Biochemist: The target is a septum formation-related domain-containing protein from Actinomycetes: MSDGETNESAVVPCSEPHGYEVYHEFELADGEFPGSEAIQEEVLDKCVPEFGTFVGLAYEESSLDLTWYEPTQESWDSGNDRLVQCLVLDPAGDVEGSLEGAAR

The starting antibody Fv, numbered sequentially along each chain, is: VH: EVQLLESGGGLVQPGGSLRLSCAASGFPITLFAMSWVRQAPGKGLEWVSAISSKGGSTYYADSVKGRFTISRDNSKNTLYLQMNSLRAEDTAVYYCVKNLGFGAPIYFNAFDSWGRGTTVTVSS VL: QSVLTQPPSVSEAPGQRVTIACSGSSSNIGGGHVSWYQQLPGKAPTLLIYYDNERPSGVSDRFSGSKSGTSASLAISGLQSEDEADYYCAADDKILNGAVFGGGTKVTVL

Co-folded model of the target and the binder:
């Protein structure tokens, strides 16, 4: 089963316990691969504010943490990958259900 | 401008204790894992300890485990290292360092900002 | 003994290229990424290279990094007197659950 597809409409995975939840996505501008430092600046600009909206508490005040998936040089060049996914997680461990509105 | 300013070093006898502080400015430390790195006189760099951005995870080199405690107070933008049961081999300059990335997971080896260091001397 | 192995010193004339090897294992370099640091005499270290081959803003493109298997290399092209310093490689170590450093390499400009 290939990763990342929801086109298996008859068998769409139900929400399962996961370490991460996607709460926002955006695409990087086309062009040369920007490198990790530039991507981090975009993440600070776009993922951190949206965390507050999604969770109901600003990142700096929350007990929850964030990470992201980003393109690699290889996926950028060969896969035309421009997607950044903002992910929220609970440092205490996997959760069931959504962290939307958790306000913690 | 990112700045890290260590304090709390000094001369102490073996078996003694010291608490190091690192005042950060120019960024909120709650976004980043933070570490302590030390350098004995005339020697190389040694990673000592790290703490996750939210403080839920702490990590220690085997040489200090059980004797040192890393902590952070994100509301004061400050990192700490409590050093107990000090030994002569703990003599070093101690650097407060900021991880390049933020959030989780932790990459322990990428430190984009370093303080000037504070000197700890453990001597009879 | 440092976990990562570097030569203790290298020397070259101005304008030349030097390389500094960093040897590790599958628990560190082989399974992760390498950073490089420059420490000028009497100063704190500064980051030169992260993620094997990326340079922070403000670091000259005369510095480059590479990684293959369990080894990494830092190259300095167009060597200048200002490059005289100690250079350290670093990696995460999955067994030690933290960072490990090389022993450092002193670069001398002849």
């Amino acid at each position: 089963m290939s990763d990342g597809e929801t086109n298996e409409s008859a068998v769409v995975p139900c929400s399962e316990p996961h370490g991460y939840e996607v709460y926002h996505e955006f695409e990087l501008a086309d062009g040369e691969f920007p490198g990790s430092e530039a991507i981090q600046e975009e993440v600070l600009d776009k993922c951190v504010p949206e965390f507050g909206t999604f969770v109901g508490l600003a990142y700096e005040e929350s007990s929850l943490d964030l990470t992201w998936y980003e393109p690699t040089q290889e996926s950028w060049d060969s896969g035309n990958d421009r997607l950044v996914q903002c992910l929220v997680l609970d440092p205490a461990g996997d959760v069931e259900g959504s962290l939307e509105g958790a306000a913690r | 401008e990112v700045q890290l300013l260590e304090s709390g070093g000094g001369l102490v006898q073996p078996g003694g204790s010291l608490r190091l502080s690192c005042a950060a400015s120019g960024f909120p430390i709650t976004l980043f894992a933070m570490s302590w790195v030390r350098q004995a006189p005339g020697k190389g760099l040694e990673w000592v300890s790290a703490i996750s951005s939210k403080g839920g995870s702490t990590y220690y080199a085997d040489s200090v485990k059980g004797r040192f405690t890393i902590s952070r107070d994100n509301s004061k933008n400050t990192l700490y290292l409590q050093m107990n049961s000090l030994r002569a081999e703990d003599t070093a300059v101690y650097y407060c360092v900021k991880n390049l990335g933020f959030g989780a997971p932790i990459y322990f080896n990428a430190f984009d900002s370093w303080g000037r260091g504070t000197t700890v001397t453990v001597s009879s | 003994q440092s976990v990562l192995t570097q030569p203790p010193s290298v020397s070259e004339a101005p304008g030349q290229r030097v390389t500094i090897a960093c040897s590790g294992s599958s628990s560190n370099i082989g399974g992760g990424h390498v950073s490089w640091y420059q420490q000028l005499p009497g100063k704190a270290p500064t980051l030169l290279i992260y993620y094997d081959n990326e340079r922070p803003s403000g670091v000259s493109d005369r510095f480059s990094g590479s990684k293959s298997g369990t080894s990494a290399s830092l190259a300095i092209s167009g060597l200048q007197s200002e490059d005289e310093a100690d250079y350290y490689c670093a990696a995460d170590d999955k067994i030690l659950n933290g960072a490990v450093f090389g022993g450092g390499t002193k670069v001398t400009v002849l």

Where does it sit?

Structural biologist: Heavy-chain CDR-H3 lies against target Q40, V43, L44 and the L66 to W68 strand. CDR-H1 and CDR-H2 meet the target around Y59, E60 and D65, while the light chain reaches S36 and E37. All structures and outcomes here are computed, and none is confirmed by experiment.

Biochemist: What comes of swapping heavy-chain T to R at position 30, in CDR-H1?

Structural biologist: It ranks lower. The threonine rests against target E60. Arginine might seem a natural partner for that acid, but the complex cannot be placed reliably, so the cause is unclear.

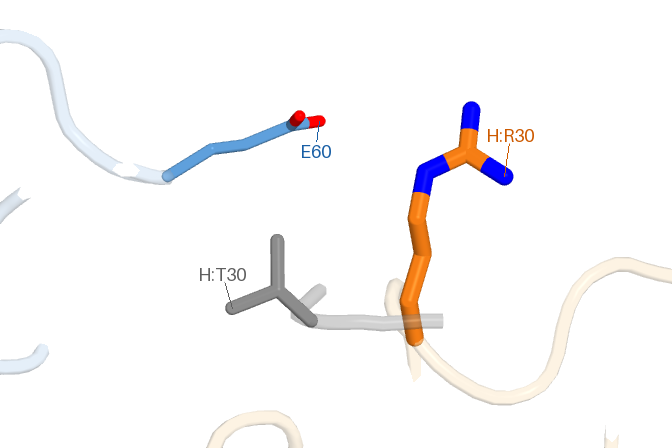
Heavy-chain T to R at position 30 near target E60, with the old side chain gray, the new one orange and target residues blue. Each close-up shows one of several predicted models, with close polar atoms joined by dashes; the discussion ignores those that don't recur across predictions.

Biochemist: Next, in heavy-chain CDR-H3, L to H at position 100 and G to N at position 103?

Structural biologist: The pair is inferior by the score. Originally, the L100 backbone hydrogen-bonds to target Q40, and G103 grazes target Y59, D65 and L66. Asparagine may crowd that spot, but the new pose is too uncertain to tell.

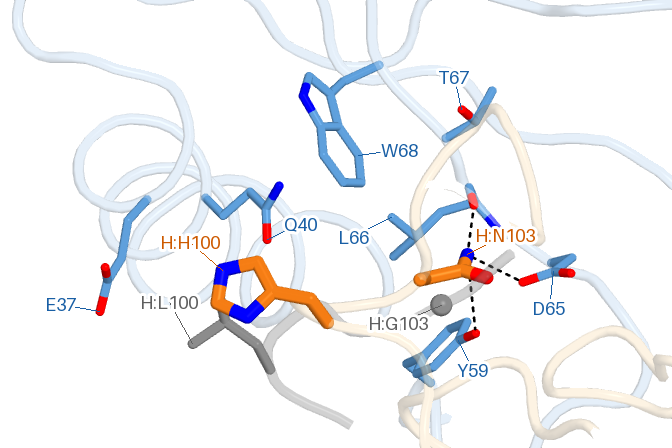
Heavy-chain L to H at position 100 and G to N at position 103, with target Q40, Y59, D65 and L66.

Biochemist: What about heavy-chain F to L at position 102 with P to I at position 105?

Structural biologist: Predicted affinity is much higher, and this becomes the working design. Leucine keeps phenylalanine's contacts with target Q40, V43, L44 and W68, giving up L66. Isoleucine leans on target W68, where proline only brushed T67. The binder shifts, bringing heavy-chain T30 to target Y59 and L31 to target L44, though light-chain hydrogen bonds to S36 and E37 go. Aliphatic side chains may fit this hydrophobic patch better, but the swaps' contributions are inseparable.

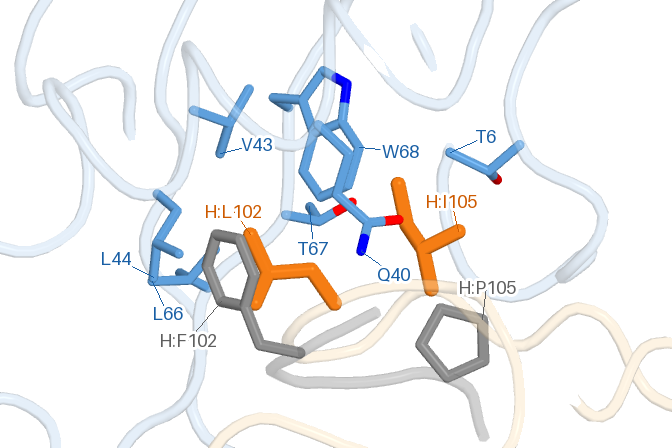
Heavy-chain F to L at position 102 and P to I at position 105, with target Q40, V43, L44 and W68.

Biochemist: And heavy-chain P to M at position 28 with I to F at position 106?

Structural biologist: The ranking is essentially unchanged, so neither is kept. Methionine touches target E60 as proline does. Phenylalanine gains contact and a backbone hydrogen bond with target V11, where isoleucine had no steady partner, yet no net benefit appears.

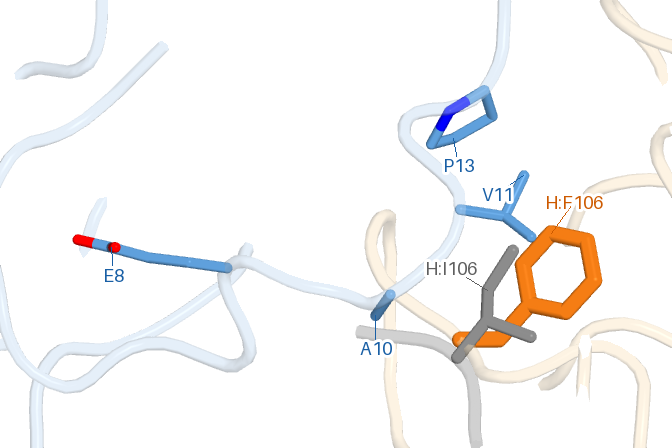
Heavy-chain I to F at position 106, with target A10, V11 and P13.

Biochemist: Suppose the heavy chain takes A to L at position 104 and I to L at position 105.

Structural biologist: That ranks far lower. A104 makes a backbone-to-backbone hydrogen bond with target L66 and touches L89. Leucine there trades both for contact with target D65 and T67, while L105 loses target W68. The extra bulk at 104 may push the loop off the strand.

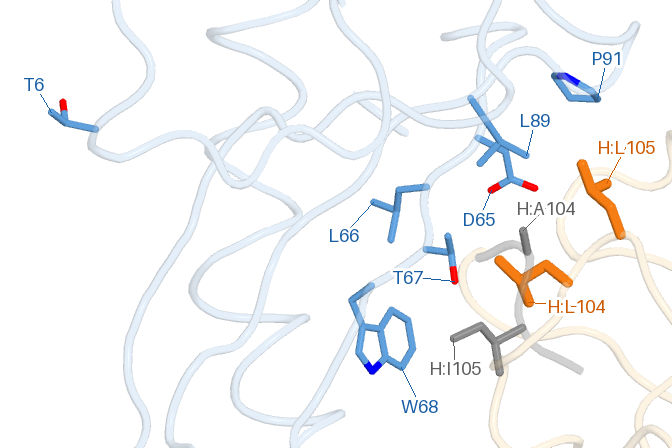
Heavy-chain A to L at position 104 and I to L at position 105, with target D65 to W68 and L89.

Biochemist: How does light-chain P to A at position 56 fare?

Structural biologist: It comes out about level and is not adopted. The pose moves, but neither residue at this CDR-L2 position has a lasting target contact.

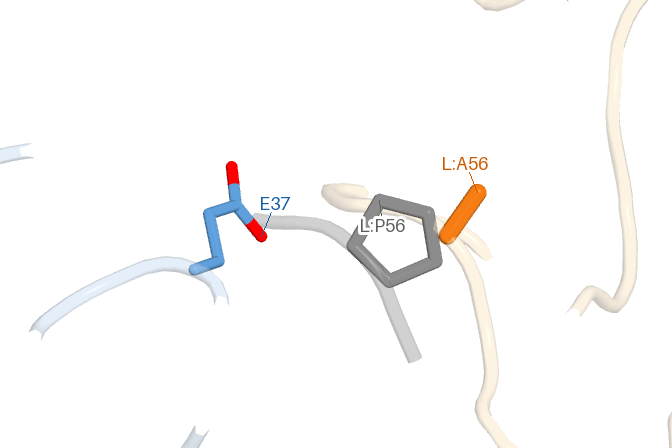
Light-chain P to A at position 56, with target E37.

Biochemist: And heavy-chain T to Q at position 30?

Structural biologist: Predicted affinity is lower. Glutamine retains the backbone hydrogen bond to target Y59 and contact with E60, but no longer nestles against Y59. Heavy-chain L31 also loses target L44. As with arginine, a long polar side chain seems ill-suited here.

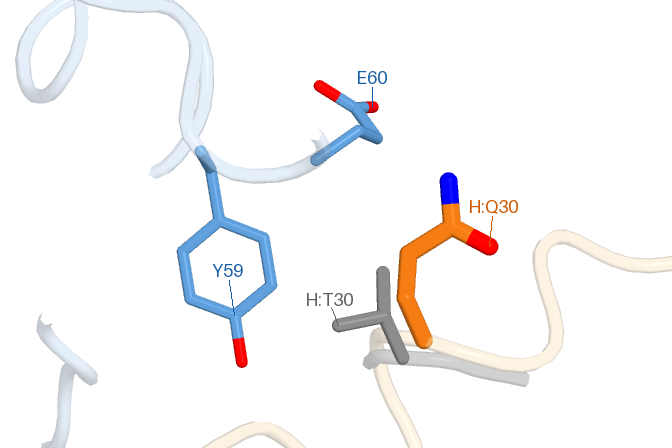
Heavy-chain T to Q at position 30, with target Y59 and E60.

Biochemist: What follows from heavy-chain L to K at position 31 and F to P at position 108?

Structural biologist: By the score, it is far inferior. Leucine touches target L44, V48 and Y59; lysine loses V48 but forms a salt bridge with target E60. A charge beside that hydrophobic surface may be costly. Position 108 has no steady contact either way, but proline could distort CDR-H3.

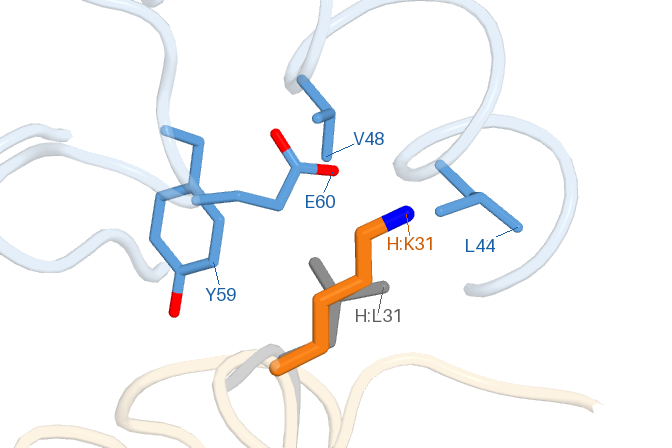
Heavy-chain L to K at position 31, with target L44, V48, Y59 and E60.

Biochemist: What does heavy-chain F to Y at position 108 do alone?

Structural biologist: This step ranks lower. Neither ring holds on to the target, and the shifted pose even restores a hydrogen bond from light-chain E54 to target S36. The contacts don't explain the drop.

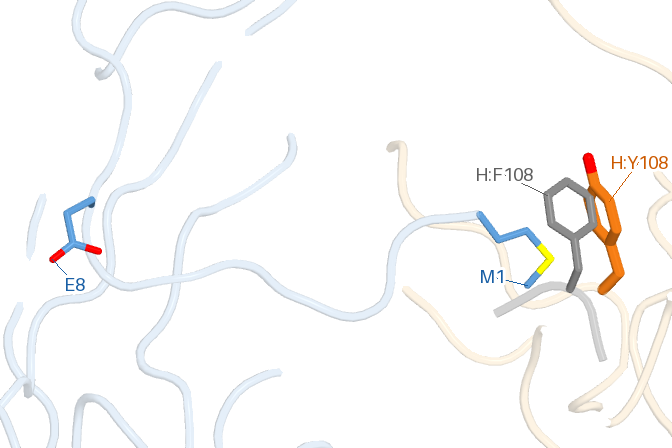
Heavy-chain F to Y at position 108, with target M1 and E8.

Biochemist: And heavy-chain L to V at position 31?

Structural biologist: Valine is inferior by the score. It keeps target V48 and Y59 but loses L44, and heavy-chain T30 comes away from target Y59 as the pose moves. The shorter side chain probably cannot span the patch.

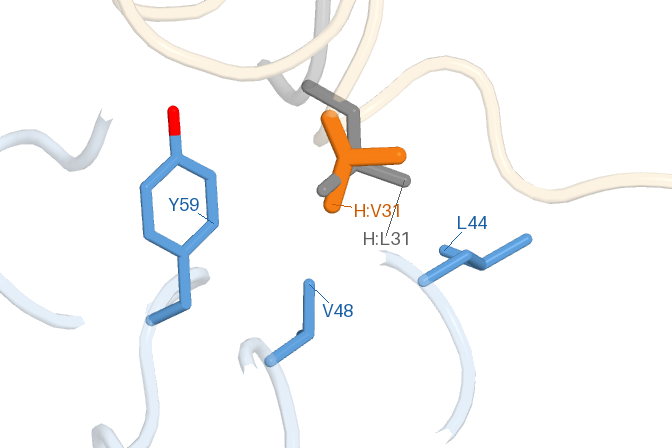
Heavy-chain L to V at position 31, with target L44, V48 and Y59.

Biochemist: How about heavy-chain T to V at position 30 with L to Y at position 31?

Structural biologist: Together they rank higher and join the working design. Tyrosine covers target L44, V48 and Y59 as leucine did, and also touches and hydrogen-bonds to E60. Valine stays against target E60 but loses threonine's links to Y59. Light-chain S57 regains its hydrogen bond to target E37. A ring with a polar tip plausibly suits a hydrophobic patch edged by an acid, though neither swap is assessed alone.

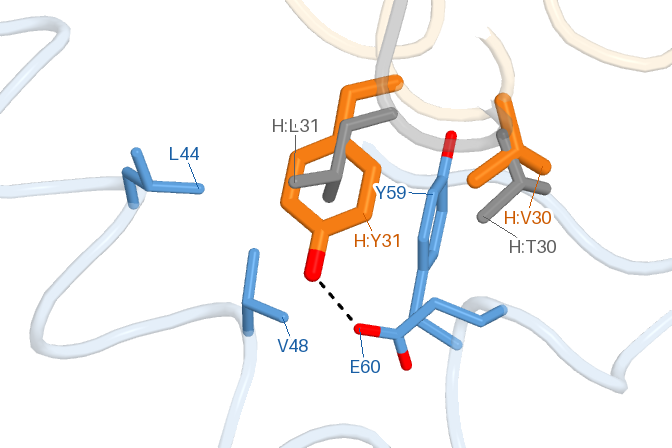
Heavy-chain T to V at position 30 and L to Y at position 31, with target L44, V48, Y59 and E60.

Biochemist: Now heavy-chain L to F at position 102 with G to D at position 103?

Structural biologist: Predicted affinity is much lower. Phenylalanine trades target Q40 and V43 for Y59 and L66. Aspartate leaves glycine's spot by target D65 and only skims L89, and heavy-chain A104 loses its backbone bond to target L66. Crowding or repulsion from D65 could be responsible.

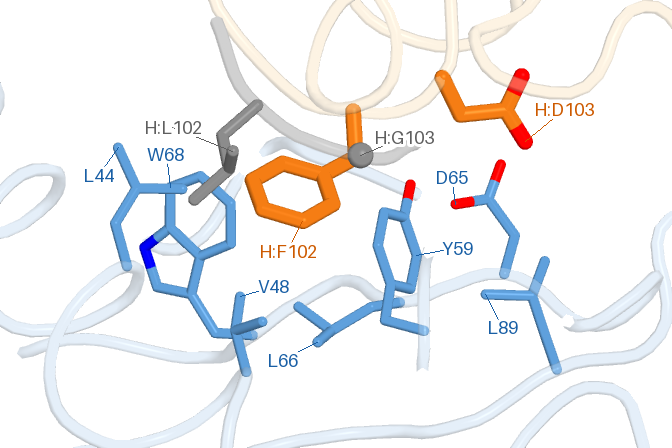
Heavy-chain L to F at position 102 and G to D at position 103, with target L44, Y59, D65, L66 and L89.

Biochemist: And heavy-chain Y to T at position 31 with F to P at position 108?

Structural biologist: The design ranks much lower. Threonine keeps only target Y59, losing L44, V48 and the E60 hydrogen bond. Proline touches target M1 to D3, where phenylalanine met just M1. The loss fits a need for reach at 31, although proline may contribute.

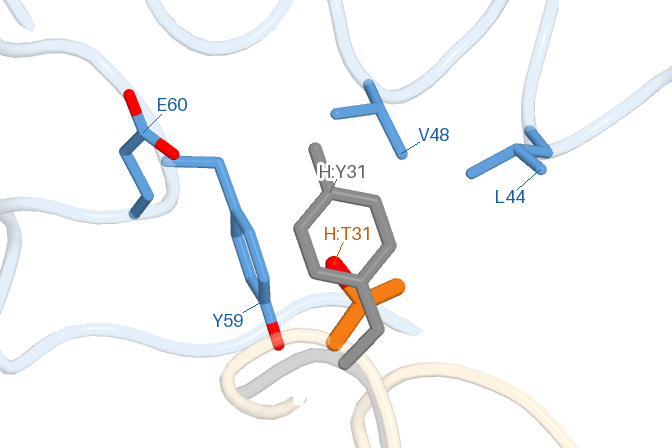
Heavy-chain Y to T at position 31, with target L44, V48, Y59 and E60.

Biochemist: What of heavy-chain V to S at position 30 and L to Y at position 102?

Structural biologist: That combination is far inferior by the score. Serine keeps target E60 and adds a backbone hydrogen bond to Y59. But Y102 loses target V43, and the shift separates heavy-chain Y31 from target V48 and I105 from target T67. Tyrosine may be too bulky or polar for leucine's place.

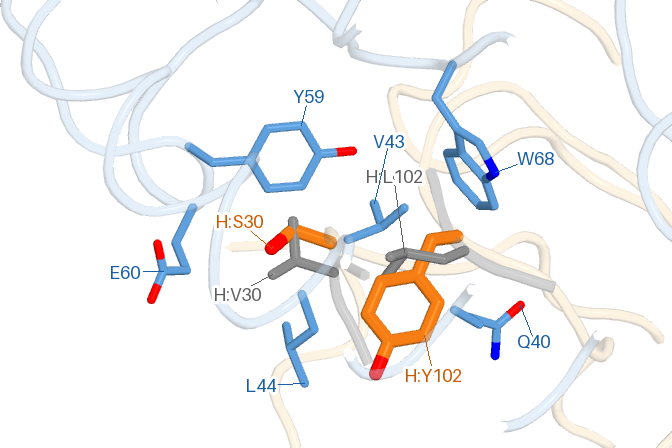
Heavy-chain V to S at position 30 and L to Y at position 102, with target V43, L44, Y59, E60 and W68.

Biochemist: And heavy-chain G to R at position 101?

Structural biologist: Predicted affinity is higher, so the swap is kept. Glycine offered a backbone hydrogen bond to target Q40. Arginine lies along target W68 and hydrogen-bonds to its backbone and to T67. The heavy-chain L100 and L102 backbones take over Q40, and L102 reaches target L66, though Y31 loses target V48 and I105 loses W68. Arginine's long stem and hydrogen-bonding tip appear to suit this strand.

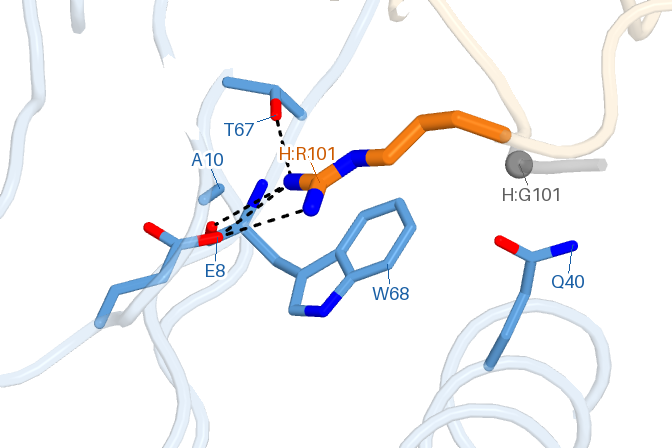
Heavy-chain G to R at position 101, with target Q40, T67 and W68.

Biochemist: Which design is best overall?

Structural biologist: The one with heavy-chain V30, Y31, R101, L102 and I105, which ranks far higher than the start and has a confidently predicted interface: VH: EVQLLESGGGLVQPGGSLRLSCAASGFPIVYFAMSWVRQAPGKGLEWVSAISSKGGSTYYADSVKGRFTISRDNSKNTLYLQMNSLRAEDTAVYYCVKNLRLGAIIYFNAFDSWGRGTTVTVSS VL: QSVLTQPPSVSEAPGQRVTIACSGSSSNIGGGHVSWYQQLPGKAPTLLIYYDNERPSGVSDRFSGSKSGTSASLAISGLQSEDEADYYCAADDKILNGAVFGGGTKVTVL

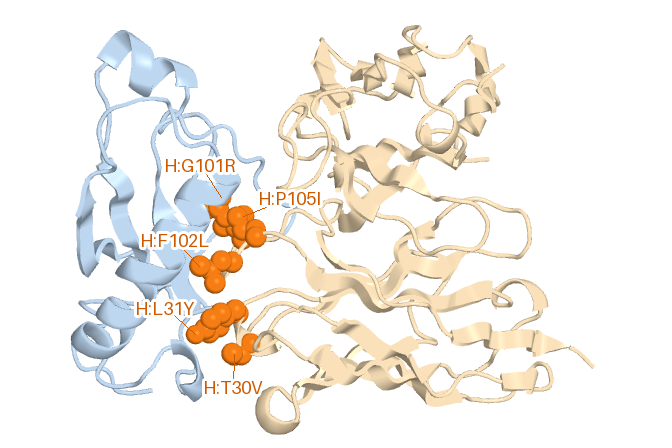
The final complex, with the target pale blue, the binder pale orange and side chains that differ from the start as orange spheres.

Biochemist: So what does this target want?

Structural biologist: In the heavy chain, the predictions favor compact V30 beside target E60, and Y31 spanning target L44, Y59 and E60. They favor R101 along target T67 and W68, and aliphatic L102 against target V43 and L44, with I105 nearby. Small G103 and A104 seem to let the backbone pair with target L66. Heavy-chain S53 and K54 hydrogen-bond around target Y59 to D65, and light-chain Y50, E54 and S57 hold target S36 and E37.

They disfavor long polar residues at heavy-chain 30, a shortened side chain at 31 and tyrosine at 108. On the weaker evidence of paired swaps, they also argue against lysine at 31, aromatics at 102, larger residues at 103 or 104, and proline at 108.